# Fitting a minibinder to ribosomal protein uL10

The binder covers a largely hydrophobic helical surface near the target's C-terminus, together with an adjoining patch of strand and loops. The target is large ribosomal subunit protein uL10 from Buchnera aphidicola subsp. Cinara cedri, and the binder is an 82-residue protein with three helices.

Target sequence: MALNRNKKKKIIKKINNVANKSLSIITANPSKITVNIINKLRKKAKINNIKIYVIRNTLLKKSLKKTIFSKLINIIKGPILVGFSMKHPGSASRLFIKFNKKNINFKILNAIYEKKILNIHEIKDLANLPTHIESITKFVILLKEISLGKFIRVLQNITKK

Starting binder: DEWDEEDIEIAEFLLTLLEEMEENEDMDSDEFIEYLIDKILEFFEEFEGSDLSPRARFRRRDKMFEKLQRIVKRIIKRRLRR

Co-folded model of the target and the binder:
């Protein structure tokens, strides 16, 4: 279905704005993936602060110009499923890897983090990066295991100086 | 040995957090853990300024958490030296 010029401009601006606010991008081939499977992906993405778009490469290329993801422009071919990580840089990679394990036709293509195109090993490393919430949770549990009396006294001495 | 101004602010926050842990006798430890996590996140937001880019804000939170962990490790080491 063809979009008129104004709708194309709105999509480009929307995705460009998302790209400028995001921490990383990952792409996948949508060709053998049903609408039901994509809707499952969108539901999981929403709770994980991931923006998901299925978009033609020409529109995606225009959307990524002048962003930190511009290196992707020269690589992408055909229709693309794109995920932007908005809060934690590993969120979209983690989701796509989990989804690929359950859906063999869901093929991961490329990712960019820190202006670098990632290989598959680096994508897996990014996916394994703990979120701040996960790290803080472990830290709080550790604090509850410590004998607080001595700990508090040391802190009181430090802060009074 | 030396604590910069930001480390002192983090230490003061940690002190209030630990005093609340000592004083709080709520029966649901999961609820209390969530409260403590929220308090830590709220504290970090004070240092994340509205003018930072999303990427800079993420890195700032990362650095603040690293500093918090470092303070705890230094205190644990002092305790072990005794």
């Amino acid at each position: 279905m063809a979009l008129n010029r104004n709708k194309k401009k709105k999509i480009i601006k929307k995705i460009n704005n998302v790209a400028n606010k995001s921490l990383s991008i990952i792409t996948a081939n949508p060709s053998k993936i049903t609408v039901n499977i994509i809707n499952k992906l969108r539901k999981k993405a929403k709770i994980n602060n991931i923006k998901i778009y299925v978009i033609r490469n020409t529109l995606l290329k225009k959307s990524l110009k002048k962003t930190i993801f511009s290196k992707l422009i020269n690589i992408i071919k055909g229709p693309i499923l794109v995920g932007f990580s908005m809060k934690h840089p590993g969120s979209a990679s983690r989701l796509f890897i989990k989804f690929n394990k359950k859906n063999i036709n869901f093929k991961i293509l490329n990712a960019i983090y820190e202006k670098k195109i990632l290989n598959i090993h680096e994508i897996k490393d990014l996916a394994n990066l703990p979120t701040h919430i996960e790290s803080i949770t472990k830290f709080v549990i550790l604090l509850k295991e410590i004998s607080l009396g001595k700990f508090i006294r040391v802190l009181q001495n430090i802060t009074k100086k | 040995d030396e604590w910069d101004e930001e480390d002192i602010e983090i230490a003061e926050f940690l002190l209030t957090l630990l005093e609340e842990m000592e004083e709080n006798e709520d029966m649901d430890s999961d609820e209390f853990i969530e409260y403590l996590i929220d308090k830590i996140l709220e504290f970090f937001e004070e240092f994340e300024g509205s003018d930072l880019s999303p990427r800079a804000r993420f890195r700032r939170r990362d650095k603040m958490f690293e500093k918090l962990q470092r303070i705890v490790k230094r205190i644990i080491k002092r305790r072990l030296r005794r």

All structures and outcomes here are computed, and none has been confirmed by experiment. Every substitution is in the binder, and each trial starts from, and is compared with, the best design so far.

## Helix 3 and the loop before helix 2

Q: In trial 1, is aspartate in place of Ser29 a help, a hindrance or neither for binding?

A: Neither, by the prediction. Neither side chain at this loop position holds a steady contact with the target, which probably explains the tolerance. Serine stays.

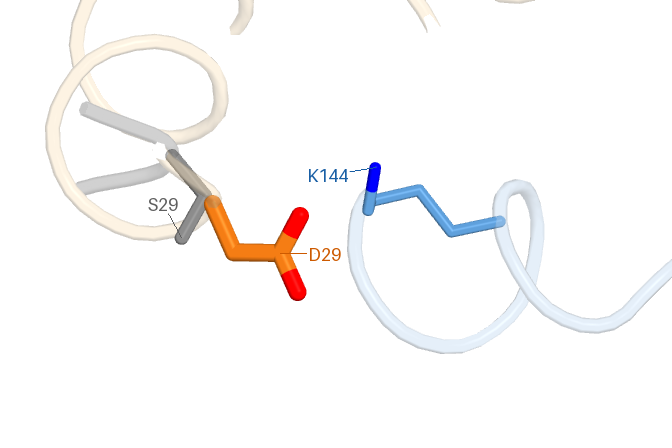
Aspartate in place of Ser29 near target Lys144, with the old side chain gray, the new one orange and target residues blue. These views use one predicted model apiece and draw its polar contacts as dashes; the text goes by what most predictions agree on, which may be fewer bonds.

Q: Trial 2 puts asparagine in place of Arg59, glutamate in place of Asp62 and tyrosine in place of Phe65. Is this a poorer binder?

A: Yes, it is predicted to be far poorer, with no reliable placement on the target. In the starting design, Arg59 only grazes target Glu114, Asp62 hydrogen-bonds to target His132, and Phe65 rests against target Ser135, Ile136 and Phe139. A longer acid or an added hydroxyl may disturb this helix 3 fit, but the effects cannot be separated.

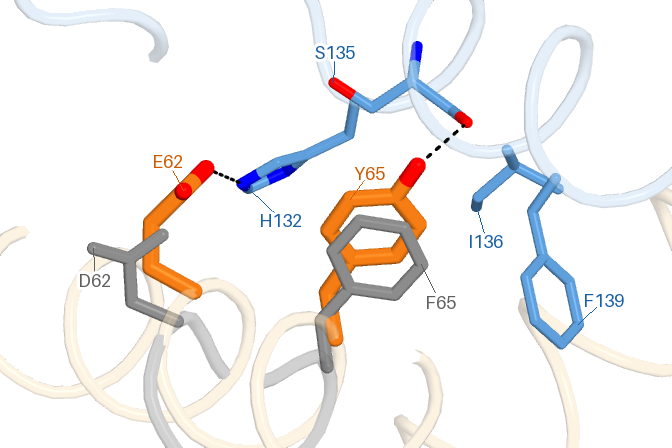
Tyrosine in place of Phe65 and glutamate in place of Asp62, with target His132, Ser135, Ile136 and Phe139.

Q: Does trial 3, with aspartate in place of Phe32, phenylalanine in place of Arg55 and glycine in place of Leu68, gain or lose affinity?

A: It loses a great deal of predicted affinity, and its position becomes uncertain. Phe32 is peripheral, but Arg55 lies against target Leu23 and Ile68 and hydrogen-bonds to the target's Ser22 backbone, while Leu68 meets target Phe139. Phenylalanine cannot make that bond, and glycine removes packing and tends to loosen helices. Either could contribute.

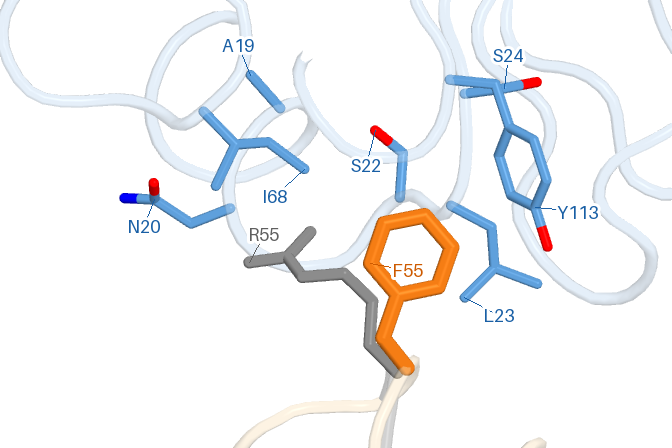
Phenylalanine in place of Arg55, overlaid on the earlier pose, with target Ser22, Leu23 and Ile68.

## Along the target's helical surface

Q: What is the verdict on trial 4: threonine in place of Ile37, valine in place of Ile75 and tyrosine in place of Arg79?

A: A predicted help, and all three are carried forward. On helix 2, Thr37 still touches target Ile136 and turns packing against target Thr137 into a hydrogen bond. On helix 3, Val75 keeps isoleucine's partners, target Phe151, Val154 and Leu155. Tyr79 lies against target Lys150, which arginine only brushes, perhaps because of charge repulsion. The credit belongs to the set.

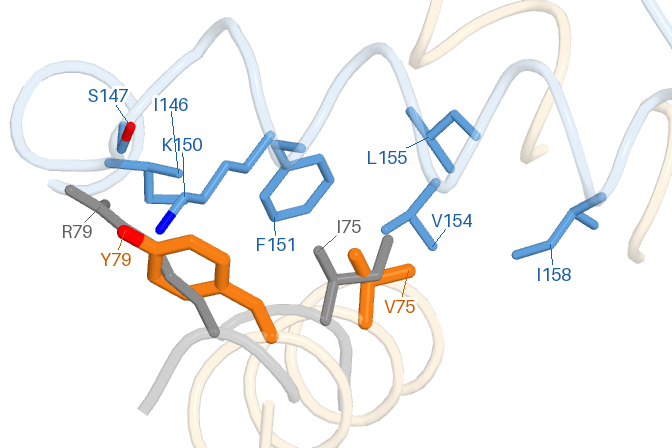
Valine in place of Ile75 and tyrosine in place of Arg79, with target Lys150, Phe151, Val154 and Leu155.

Q: In trial 5, does threonine in place of Asp62 make a poorer binder?

A: No, it is predicted to bind better, and threonine is kept. Both side chains hydrogen-bond to target His132, and binder Ile76 gains contact with target Phe151. A small neutral group may be easier to bury here than a carboxylate, though the contacts do not establish the cause.

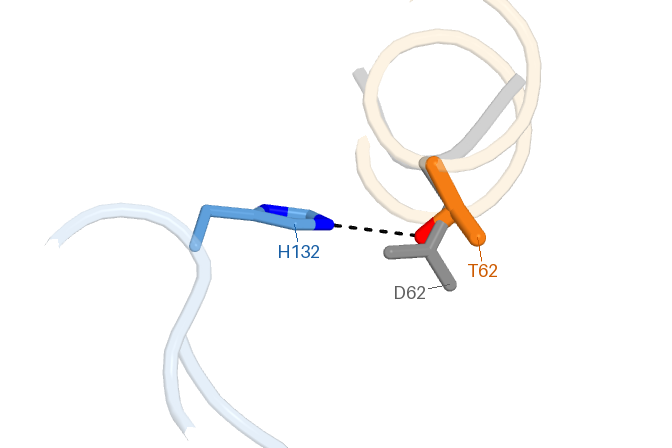
Threonine in place of Asp62, with target His132.

## The patch around target Leu23, Pro89 and His132

Q: Trial 6 puts isoleucine in place of Ala11 and tyrosine in place of Phe58. Does it gain or lose affinity?

A: It gains predicted affinity and becomes the best design so far. On helix 1, Ile11 fits against target Leu155 and Thr159, which alanine scarcely reaches. On helix 3, Tyr58 retains phenylalanine's contacts with target Leu23, Pro89 and His132. Binder Tyr79 also meets target Val154, while binder Ile76 and Arg78 lose contacts. Fuller hydrophobic packing is a plausible reason, but neither substitution is tested alone.

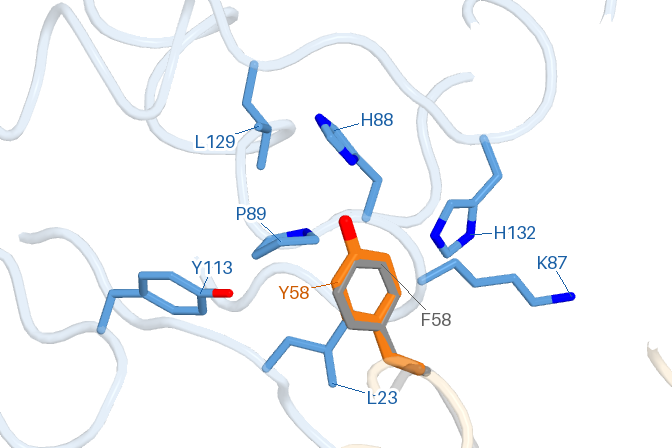
Tyrosine in place of Phe58, with target Leu23, Pro89 and His132.

Q: Does trial 7, with alanine in place of Pro54 and phenylalanine in place of Tyr58, help or hinder?

A: It hinders predicted binding. Pro54 rests on target Lys21, which alanine hardly reaches, while the ring at position 58 keeps its partners. Lost proline packing or rigidity could be responsible, as could the missing hydroxyl.

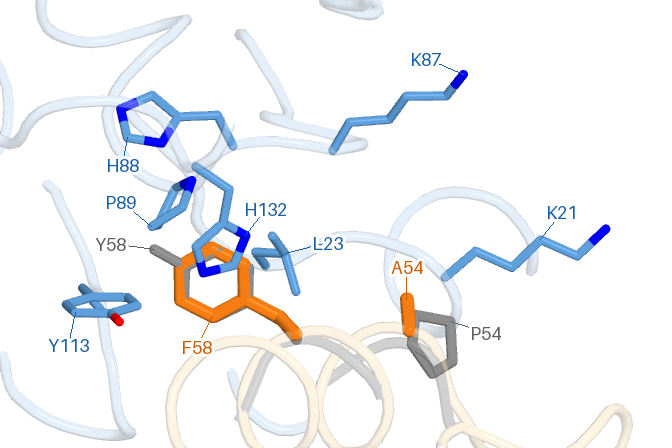
Phenylalanine in place of Tyr58 and alanine in place of Pro54, with target Lys21, Leu23, Pro89 and His132.

Q: Is trial 8 a poorer binder, with phenylalanine in place of Leu36 and tryptophan in place of both Tyr58 and Val75?

A: Yes, poorer in the model. Phe36 still meets target Val140, Trp58 extends to target His88 and Leu129, and Trp75 trades target Leu155 for Ile158. However, binder Thr37 loses its hydrogen bond, and binder Met21 and Glu22 lose packing. The larger rings may gain local contact at the expense of the overall fit.

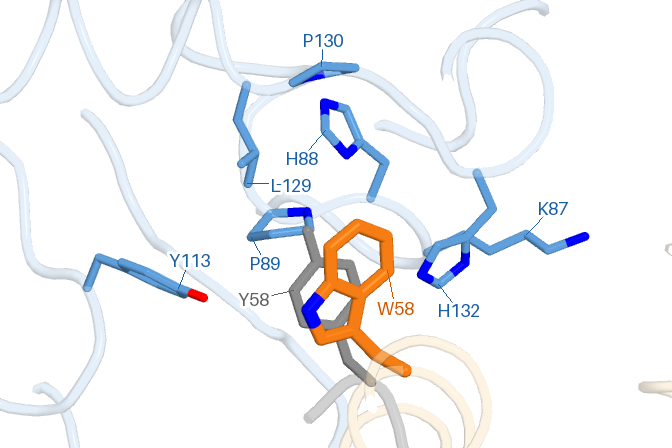
Tryptophan in place of Tyr58, with target His88, Pro89, Leu129 and His132.

Q: In trial 9, does asparagine in place of Tyr58 gain or lose affinity?

A: It loses heavily in the prediction, leaving no dependable binding arrangement. This lone substitution shows how much position 58 matters. A small polar amide probably cannot replace the ring's broad contact with target Leu23, Pro89 and His132.

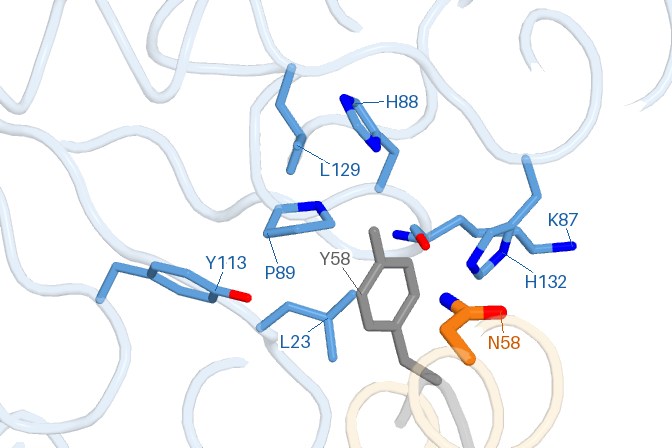
Asparagine in place of Tyr58, overlaid on the earlier pose, with target Leu23, Pro89 and His132.

## Helix 2 and its neighbors

Q: What is the verdict on trial 10, aspartate in place of Thr37?

A: A large predicted hindrance. Asp37 touches target Ile133 and Ile136 but lacks threonine's hydrogen bond to target Thr137. Binder Ile33, Leu36 and Ile40 also lose contacts, despite gains by binder Leu14 and Arg61. Since isoleucine also fits here without that bond, the likelier problem is a charge among hydrophobic side chains.

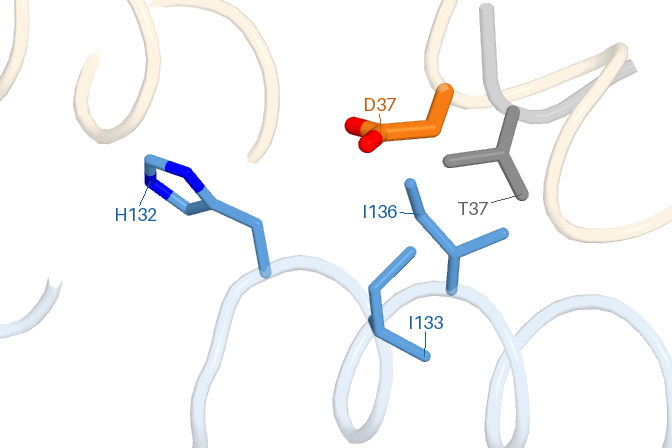
Aspartate in place of Thr37, with the old binder overlaid on the new pose, beside target His132, Ile133 and Ile136.

Q: Trial 11 puts leucine in place of Phe44, aspartate in place of Tyr58 and isoleucine in place of Arg78. Is it a poorer binder?

A: Yes, far poorer as modelled. Leu44 keeps little of phenylalanine's contact with target Ile136, and Ile78 adds only a glancing touch on target Val154. Asp58 still meets target Leu23 and hydrogen-bonds to His132, but leaves Pro89, while binder Thr62 loses its own bond to that histidine. The new bond seems a poor exchange for the combined losses.

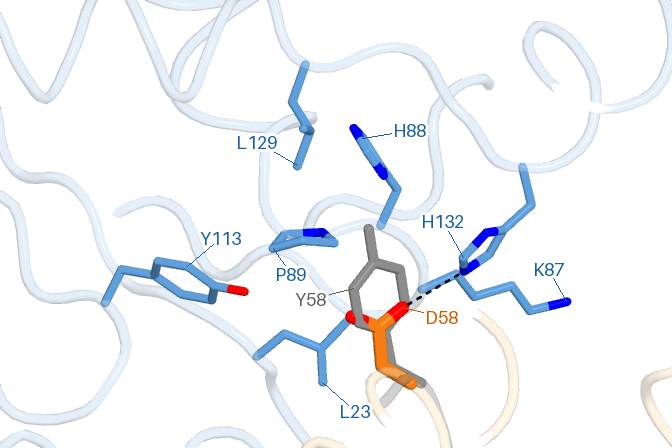
Aspartate in place of Tyr58, with target Leu23, Pro89 and His132.

## Helix 1 and the wider interface

Q: In trial 12, does isoleucine in place of Leu15 gain or lose affinity?

A: Neither; predicted affinity is about the same, so leucine stays. The side chain keeps target Gln156 and exchanges target Ile152 for Leu155, suggesting that either hydrophobic shape serves.

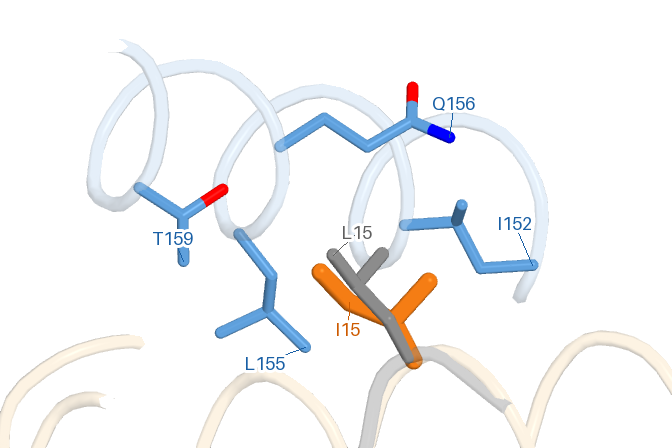
Isoleucine in place of Leu15, with target Ile152, Leu155 and Gln156.

Q: Does trial 13 help or hinder, with arginine in place of Leu14, histidine in place of Phe44 and serine in place of Arg55?

A: It greatly hinders predicted binding, and the complex cannot be modelled with confidence. Leu14 normally meets target Leu155, Phe44 meets target Ile136, and Arg55 meets target Leu23 and Ile68. Charged, more polar or shorter replacements plausibly weaken packing on every helix at once.

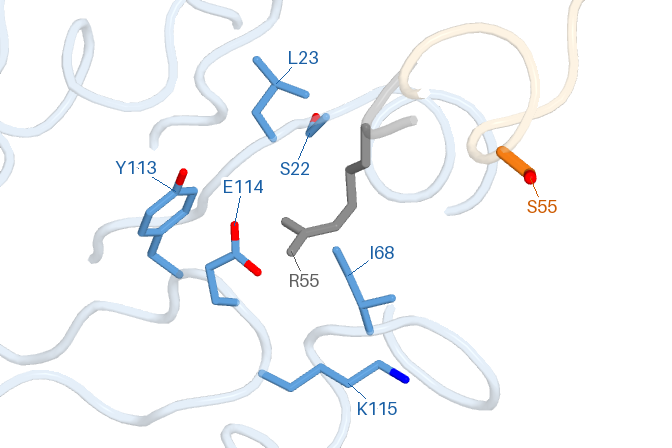
Serine in place of Arg55, overlaid on the earlier pose, with target Ser22, Leu23 and Ile68.

Q: Is trial 14 a poorer binder, with leucine in place of Ile11, asparagine in place of Met21 and tyrosine in place of Phe65?

A: Yes, it is expected to be much poorer. Leu11 only skims target Leu155 and Thr159, Asn21 gives up target Leu143 and Lys144, and Tyr65 keeps target Ile136 but loses Ser135 and Phe139. Binder Thr37 also loses its hydrogen bond. Both variants containing Tyr65 fare badly, though neither isolates it.

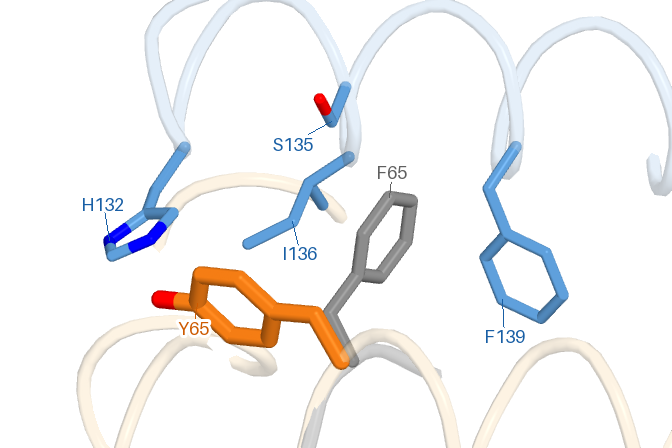
Tyrosine in place of Phe65, with target Ser135, Ile136 and Phe139.

Q: Trial 15 puts asparagine in place of Asp28, leucine in place of Tyr58 and serine in place of Leu68. Does it gain or lose affinity?

A: It loses much of its predicted affinity and has no trustworthy placement. The substitutions remove the charge that forms a loop salt bridge with target Lys144, the ring beside target Pro89, and a hydrophobic partner of target Phe139. Any of these could matter.

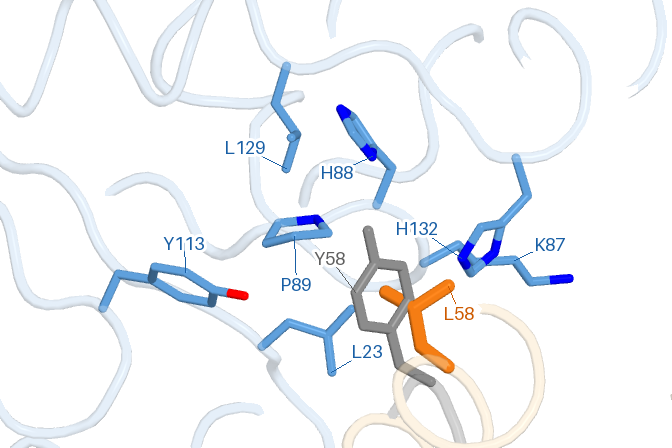
Leucine in place of Tyr58, overlaid on the earlier pose, with target Leu23, Pro89 and His132.

Q: In trial 16, is valine in place of Ile8 a help, a hindrance or neither?

A: Neither, really, in the model, so isoleucine stays. Ile8 only brushes target Ile158, so valine's lack of steady contact probably costs little.

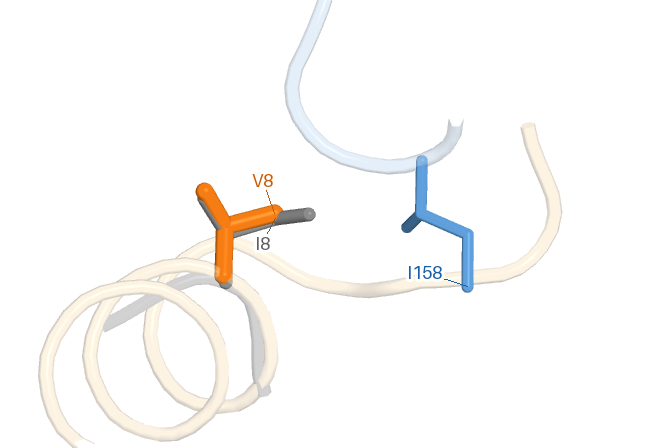
Valine in place of Ile8, with target Ile158.

## What this target wants from a binder

The best design overall comes from trial 6 and carries Ile11, Thr37, Tyr58, Thr62, Val75 and Tyr79. It is predicted to bind far better than the start, with a confidently modelled interface.

Final binder: DEWDEEDIEIIEFLLTLLEEMEENEDMDSDEFIEYLTDKILEFFEEFEGSDLSPRARYRRRTKMFEKLQRIVKRVIKRYLRR

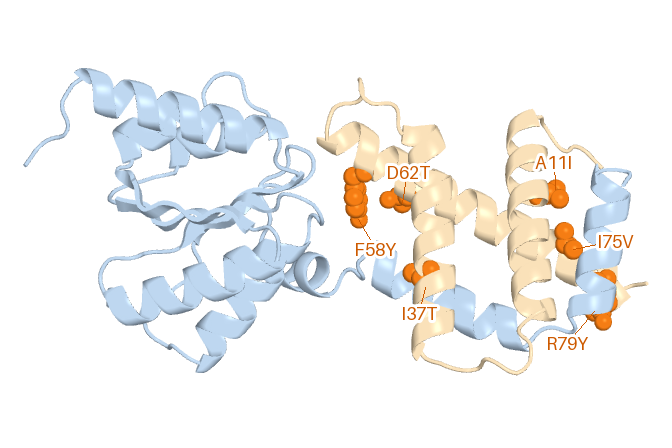
The final complex, with the target pale blue, the binder pale orange and side chains that differ from the start as orange spheres.

The predictions favor hydrophobic side chains along the target's helical surface. Binder Ile11, Leu14, Leu15, Leu18 and Val75 cover the stretch from target Phe151 to Thr159, while binder Ile40, Phe44, Phe65, Leu68 and Val72 gather around target Ile136 and Phe139.

At binder position 58 they favor an aromatic ring, with tyrosine in the best design. Small, neutral hydrogen-bonding side chains suit positions 37 and 62, facing target Thr137 and His132. Binder Pro54, Arg55 and the Asp28 salt bridge appear worth keeping, although each is changed only alongside other residues. Positions 8, 15 and 29 tolerate the modest changes tried.

The clearest things to avoid are aspartate at 37 and asparagine at 58. The combined trials also caution against making packing residues polar or enlarging several at once.